# Substitutions in a nanobody against an archaeal oxidoreductase

The target is a pyridine nucleotide-disulfide oxidoreductase from a Thermoplasmata archaeon.

Target sequence: MVVEKKEAISIIVYDNHFDKLMMPMIVAQGALAMGWEVNIFYTFFGLQGLMRKRNPKLPGMFRFFTGMIQKKMAKQKVMSYKEFMRSNIEMGAHIWACNMSMEMMGWKKKDMFEGVKVAGVAKYLDMSADASINLAFG

Starting nanobody, numbered sequentially: QVQLQESGGGLVQAGGSLRLSCVASGRTSSILSMVWFRQAPGKERKFVAAILPFFDLYAESVKGRFTISRDNAKNTVHLQMNSLKPEDTAVYYCHSIVRLSGEQYWGKGTQVTVSS

A model of the two together, with the target as the first chain:
């Protein structure tokens, strides 16, 4: 028997730094485990986090490591984020790309993770009005 | 389709231990997560612990006392419950989320009763 979800979380992401992109992934996976509906809306610089071939910006502290160590750590963090994103989509998270931001950046849905949907601000507002928790990362 | 069956519940004295099991059957290769919830009489169902693709998660009330683990060879998830308190008395439910559809499946539950 499938139980309908009672709680919802709405998240807006508008920053492309690793920490700002990764925290929504952790929160989303926890919420999904708790039986919540999860909606994440990506806009402006956050939209970069939906691109399969682009990488989150790494925190400046990585500049203190040697080149090879620095590169290995950065690669591991980037791979973890993309795997996390795919996992959340597979678990039923609703991932929304802002259509206006896509037009401004020249980015297309075909270049984004499988399962990403396109919507405008009106959809984000609908999600947020019905959500028990609203979070912003940027 | 996924079916979940809990076992291992029972009556135990405060301070004691129990080990719950949840056996999954059917299309088990599609399972992404296994989660334990509990429901005390007259209360809403509450999250207890989860095995997720990238981390395990525990409710604050059970952290340090309960341990969730997986036996992939037997499609079984266990909940080791130590230092049990009367407040842990509830029906414990196993729950799963499946790949691609996000559909949720529940077991029928197993009763845990902790006497003082």
């Amino acid at each position: 028997m499938v139980v309908e979800k009672k709680e919802a979380i709405s998240i807006i992401v508008y920053d492309n730094h690793f920490d700002k992109l990764m925290m929504p992934m952790i929160v989303a996976q926890g919420a999904l485990a708790m039986g919540w509906e999860v909606n994440i809306f990506y806009t402006f610089f956050g939209l970069q986090g939906l691109m399969r071939k682009r990488n989150p910006k790494l925190p400046g502290m990585f500049r203190f490591f040697t080149g090879m160590i620095q590169k290995k750590m950065a690669k591991q963090k980037v791979m973890s984020y993309k795997e996390f994103m795919r996992s959340n989509i597979e678990m039923g998270a609703h991932i929304w790309a802002c259509n206006m931001s896509m037009e401004m950046m020249g980015w297309k849905k075909k270049d984004m993770f499988e399962g990403v949907k396109v919507a405008g601000v009106a959809k984000y507002l609908d999600m947020s009005a019905d959500a028990s928790i609203n979070l912003a990362f940027g | 389709q996924v079916q979940l069956q809990e076992s291992g519940g029972g009556l135990v004295q405060a301070g004691g231990s129990l080990r719950l099991s949840c056996v999954a059957s059917g299309r088990t290769s599609s399972i992404l997560s296994m989660v334990w919830f509990r429901q005390a009489p007259g209360k809403e169902r509450k999250f207890v612990a989860a095995i997720l693709p990238f981390f395990d998660l525990y409710a604050e009330s059970v952290k340090g006392r309960f341990t969730i683990s997986r036996d992939n060879a037997k499609n079984t998830v266990h909940l080791q419950m130590n230092s049990l308190k009367p407040e842990d008395t509830a029906v414990y439910y196993c729950h799963s989320i499946v790949r691609l559809s996000g559909e949720q499946y529940w077991g029928k539950g197993t009763q845990v009763t902790v006497s003082s």

All structures and effects on binding come from computational prediction, not measurement.

## Round 1: F55->L and G102->M

Following F55->L in CDR2 and G102->M in CDR3, predicted affinity decreases sharply from the starting baseline. Binder F55 originally rests against target I26, Q29 and F84, while binder G102 grazes target E90, M91 and G92. Leucine may cover that largely hydrophobic patch less well than phenylalanine, but the variant cannot be placed reliably. Neither substitution is kept.

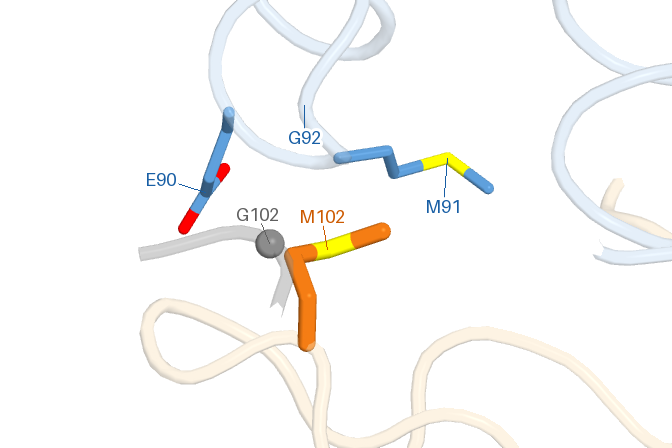
G102->M, with the old residue gray, the new one orange, and target E90, M91 and G92 blue. The close-ups each come from a single predicted structure, whose polar contacts are dashed; the description keeps to bonds found in a majority of the models.

## Round 2: L52->R and G102->F

With L52->R in CDR2 and G102->F, computed affinity stays about where it was. The pose changes, however. Binder L52 lies against target Q29 and A33, whereas arginine hydrogen-bonds to the backbone of target L32, near the like charge of target K6. Binder F102 reaches target I26. Gains and losses may cancel, and the baseline stands.

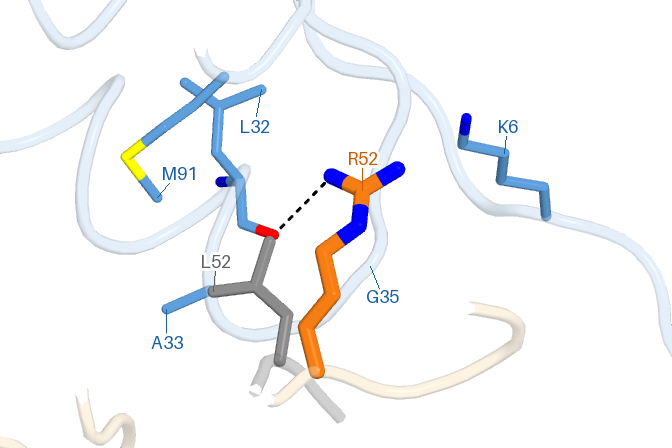
L52->R, with the old binder laid onto the new pose, beside target K6, L32, A33, G35 and M91.

## Round 3: V35->P and S101->G

For V35->P in CDR1 and S101->G in CDR3, the predicted binding verdict is favorable. Proline, like valine, only brushes target A33, while glycine gains a faint contact with target E90. Binder framework residue F47 now also meets target A33. These small differences explain little, though both substitutions could alter backbone shape. Both enter the baseline.

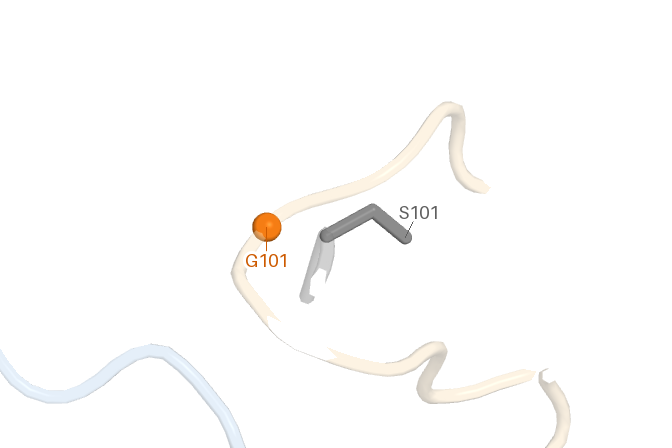
S101->G, with no target residue close enough to draw.

## Round 4: F55->I, L57->V and R99->S

Modelled binding after F55->I, L57->V and R99->S is much weaker, and all three are discarded. In the baseline, binder F55 covers target I26, Q29 and F84, binder L57 meets target G30 and M34, and binder R99 forms a salt bridge with target E90. Smaller side chains and a lost charge plausibly undermine both CDR2 and CDR3, although no dependable pose emerges to show this.

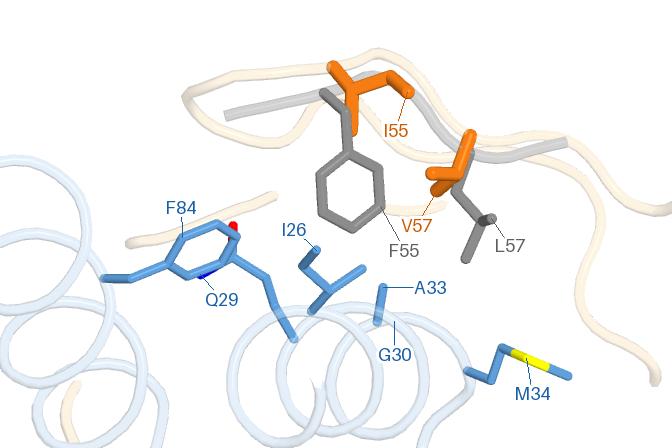
L57->V and F55->I, laid onto the earlier pose, with target I26, Q29, G30, A33, M34 and F84.

## Round 5: L100->N and Q104->R

The CDR3 pair L100->N and Q104->R is predicted to enhance affinity over the baseline. Binder position 100 keeps its backbone hydrogen bond to the backbone of target E90. Binder Q104 has no stable partner, but the longer arginine donates a hydrogen bond to the backbone of target L32. That may contribute, though the substitutions are not tested separately. Both carry forward.

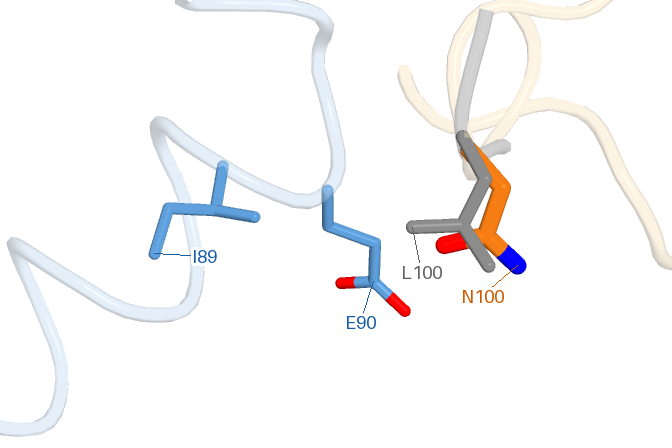
L100->N beside target I89 and E90.

## Round 6: S33->A, F54->H and F55->W

With S33->A, F54->H and F55->W, predicted affinity rises. Binder H54 preserves the ring contacts with target E83, F84 and S87, adding hydrogen bonds to S87 and the E83 backbone. Binder W55 still covers target I26 and F84 and now hydrogen-bonds to Q29. Rings bearing nitrogen seem suited to this partly polar helical surface. In CDR1, binder A33 gains a light touch on target M91. Elsewhere, binder G102 gains a backbone hydrogen bond with target E90, while binder L57 leaves target M34. All three substitutions are kept.

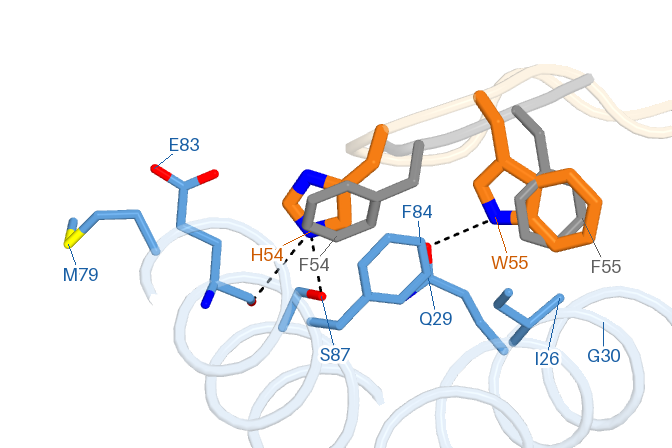
F54->H and F55->W among target I26, Q29, G30, M79, E83, F84 and S87.

## Round 7: L32->Y and R99->K

For L32->Y and R99->K, the computed verdict is strongly unfavorable. Binder L32, in CDR1, lies against target E90 and M91. Tyrosine retains M91 and hydrogen-bonds to target Q29 and S87, but binder P53 loses those same three partners, suggesting displacement by the bulky ring. Lysine, despite its charge, fails to preserve arginine's salt bridge to target E90. The baseline is unchanged.

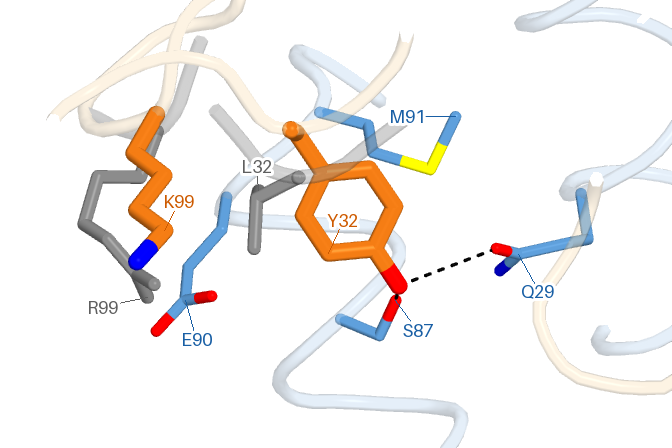
L32->Y and R99->K with target Q29, S87, E90 and M91.

## Round 8: L32->E and H54->G

Binding after L32->E and H54->G is expected to be much weaker. Glutamate hydrogen-bonds to target S87 but puts a negative charge beside target E90, where leucine was neutral. Glycine removes the ring that rests on target E83, F84 and S87, and binder P53 shifts to target M79. Repulsion and lost packing probably both matter. Neither substitution stays.

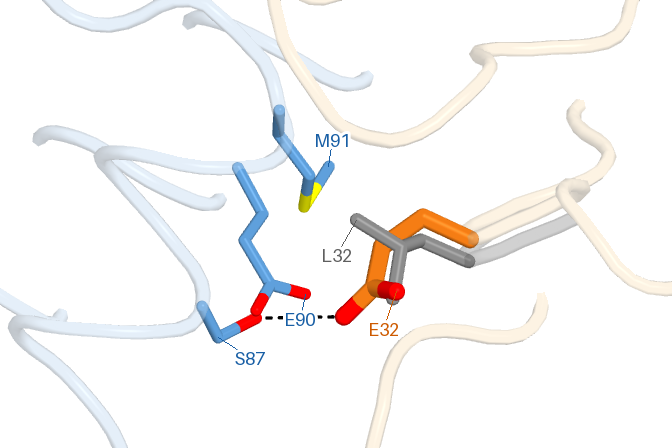
L32->E beside target S87, E90 and M91.

## Round 9: P53->I and G102->D

Following P53->I and G102->D, predicted affinity decreases greatly, and the pair is dropped. Binder P53 nestles among target Q29, S87 and M91, whereas isoleucine meets target M79 and neighboring binder H54 leaves target E83 and S87. Hydrophobicity alone apparently cannot replace proline's shape. Aspartate also loses glycine's backbone hydrogen bond with target E90.

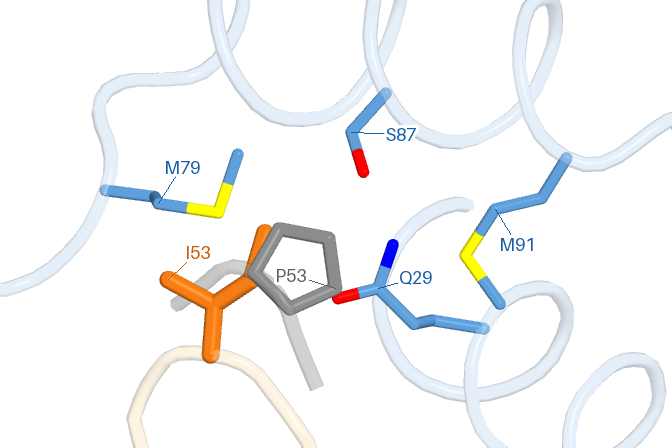
P53->I with target Q29, M79, S87 and M91.

## Round 10: P53->T and W55->F

Compared with the baseline, P53->T with W55->F is predicted to reduce affinity. Threonine trades proline's packing for hydrogen bonds to target Q29 and S87, while binder H54 loses its hold on that serine. Phenylalanine still covers target I26 and F84 but cannot supply tryptophan's hydrogen bond. The new bonds seem not to repay these losses, and the baseline stands.

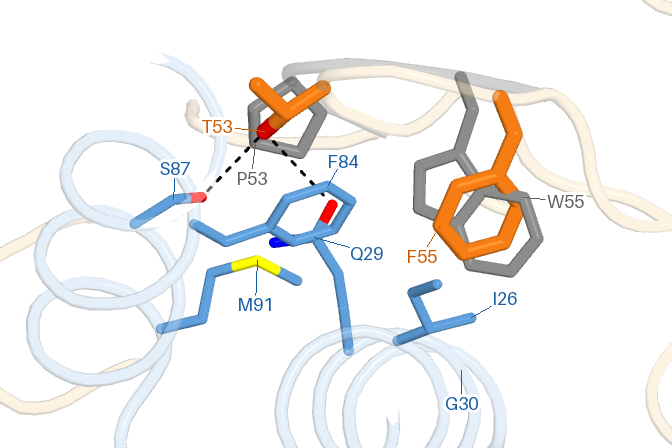
W55->F and P53->T among target I26, Q29, G30, F84, S87 and M91.

## Round 11: A33->I, P35->T and V98->L

With A33->I, P35->T and V98->L, modelled affinity falls steeply. Two faint contacts become firmer: binder I33 presses on target A33 and M91, and binder T35 hydrogen-bonds to the backbone of target A33. Binder position 98 remains peripheral. However, binder F47 loses target A33, and binder P53 loses target S87 and M91, so added bulk may displace established contacts. None is retained.

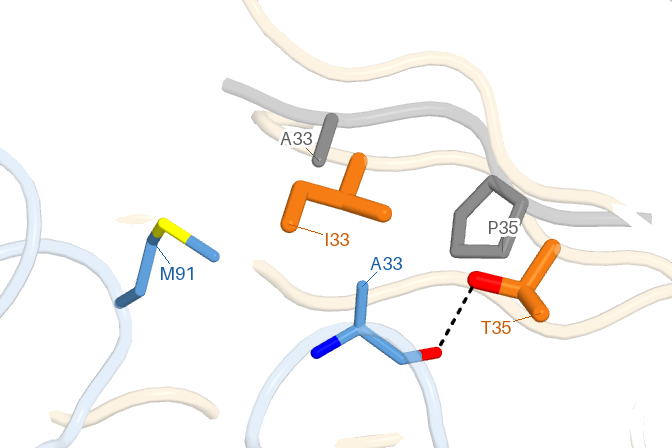
Binder A33->I and P35->T facing target A33 and M91.

## Round 12: P53->N, G102->A and R104->S

For P53->N, G102->A and R104->S, the predicted verdict is very unfavorable. Asparagine leaves proline's site and merely skims target M79, and binder H54 again loses target E83 and S87. CDR3 gives up the bonds from positions 102 and 104 to the target backbone. A new salt bridge between binder R45 and target E4 evidently cannot compensate, and the variant is set aside.

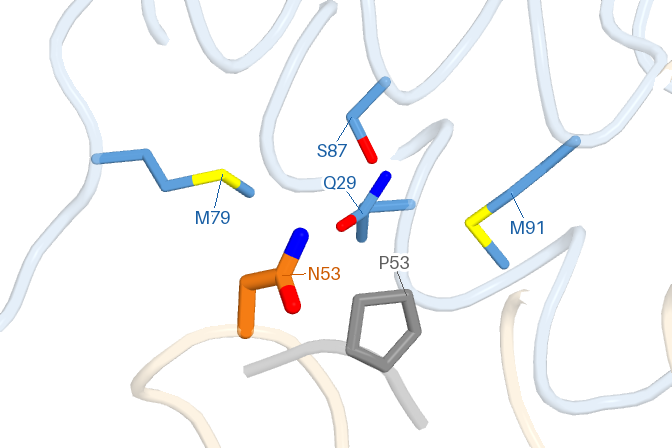
P53->N with target Q29, M79, S87 and M91.

## Round 13: L32->Y, P53->D and G101->E

Computed binding after L32->Y, P53->D and G101->E is far weaker. Tyrosine again reaches target Q29 and M91, while aspartate keeps none of proline's contacts. Binder H54 moves toward target K77, suggesting that CDR2 has slipped. Glutamate, like glycine before it, only grazes target E90 and G92. The baseline holds.

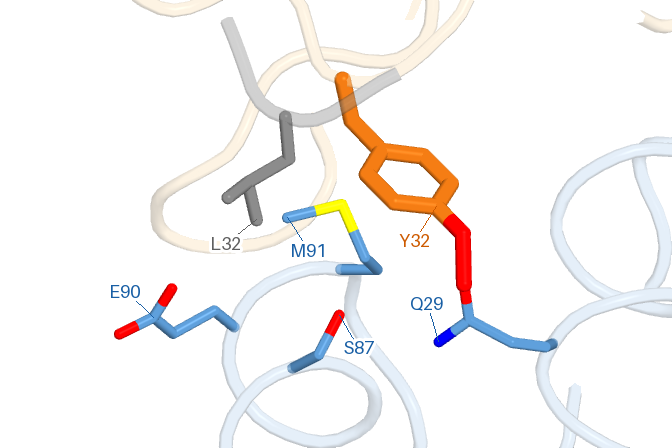
L32->Y beside target Q29, S87, E90 and M91.

## Round 14: G101->T and G102->S

Following G101->T and G102->S, expected affinity decreases, so both glycines stay. Binder position 101 remains marginal, but S102 loses the backbone hydrogen bond with target E90. Glycine's flexibility may help the loop form that bond in this pose. Binder W55 also loses its hydrogen bond to target Q29.

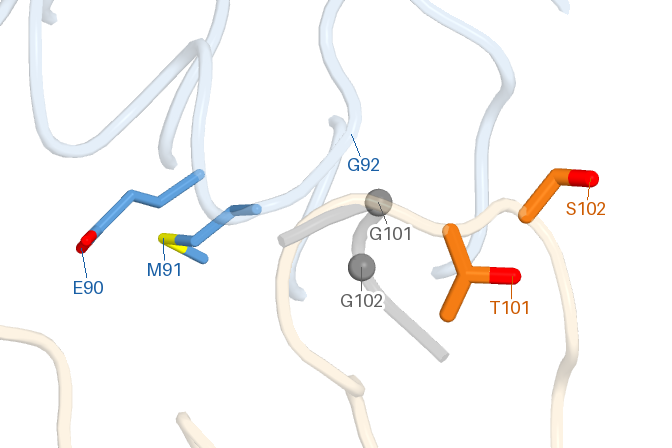
G101->T and G102->S near target E90, M91 and G92.

## Round 15: L32->I and P35->V

Together, L32->I and P35->V are predicted to enhance affinity. Isoleucine keeps leucine's contacts with target E90 and M91 and adds S87, apparently fitting without dislodging binder P53. Valine restores the starting residue and, like proline, scarcely meets target A33. Their individual contributions are unresolved, and both join the baseline.

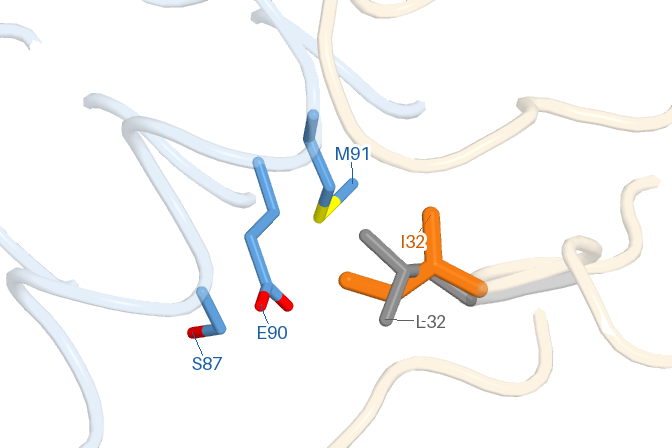
L32->I with target S87, E90 and M91.

## Round 16: L57->E and G102->H

With L57->E and G102->H, predicted affinity falls sharply. Glutamate loses leucine's contact with target G30, where the helix offers no side chain to balance a charge. Histidine loses glycine's backbone bond with target E90. Binder F47 also leaves target A33, and binder W55 no longer hydrogen-bonds to target Q29. Neither substitution is adopted.

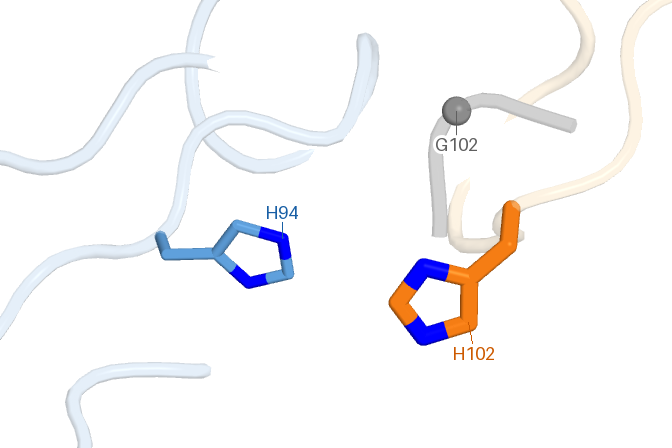
G102->H, with the old binder laid onto the new pose, near target H94.

## The resulting design

The best design carries L32->I, S33->A, F54->H, F55->W, L100->N, S101->G and Q104->R, and is predicted to bind far better than the starting nanobody.

Final sequence: QVQLQESGGGLVQAGGSLRLSCVASGRTSSIIAMVWFRQAPGKERKFVAAILPHWDLYAESVKGRFTISRDNAKNTVHLQMNSLKPEDTAVYYCHSIVRNGGERYWGKGTQVTVSS

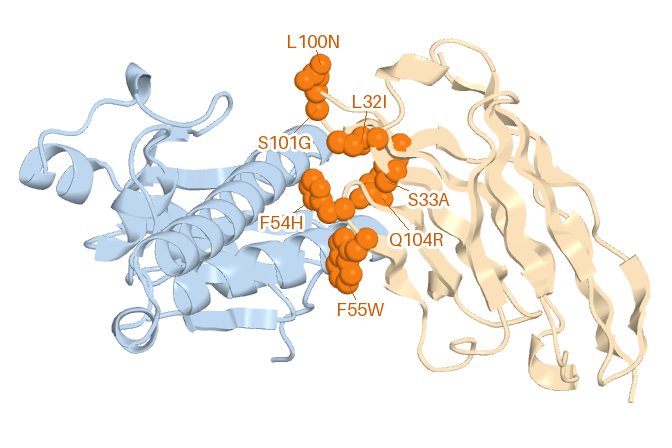
The final complex, with the target pale blue, the binder pale orange and side chains that differ from the start as orange spheres.

## What the predictions favor

Because substitutions come in groups, preferences at single positions are inferences. Against the target's helices, the predictions favor a closely fitted CDR2: proline at 53, rings that both pack and hydrogen-bond at 54 and 55, and leucines at 52 and 57. Binder framework residues F37 and F47 cover target M34, while aliphatic side chains at binder positions 32 and 97 cover target M91.

In CDR3, they favor arginine at 99 for the salt bridge to target E90, backbone bonds to that same residue from N100 and G102, and arginine at 104 reaching the backbone of target L32.

They disfavor variants that replace binder P53, shrink the CDR2 rings, add bulk at binder positions 32 or 33, or put acidic side chains at 32 or 57. Once binder G102 bonds to the target backbone, it too appears best left alone.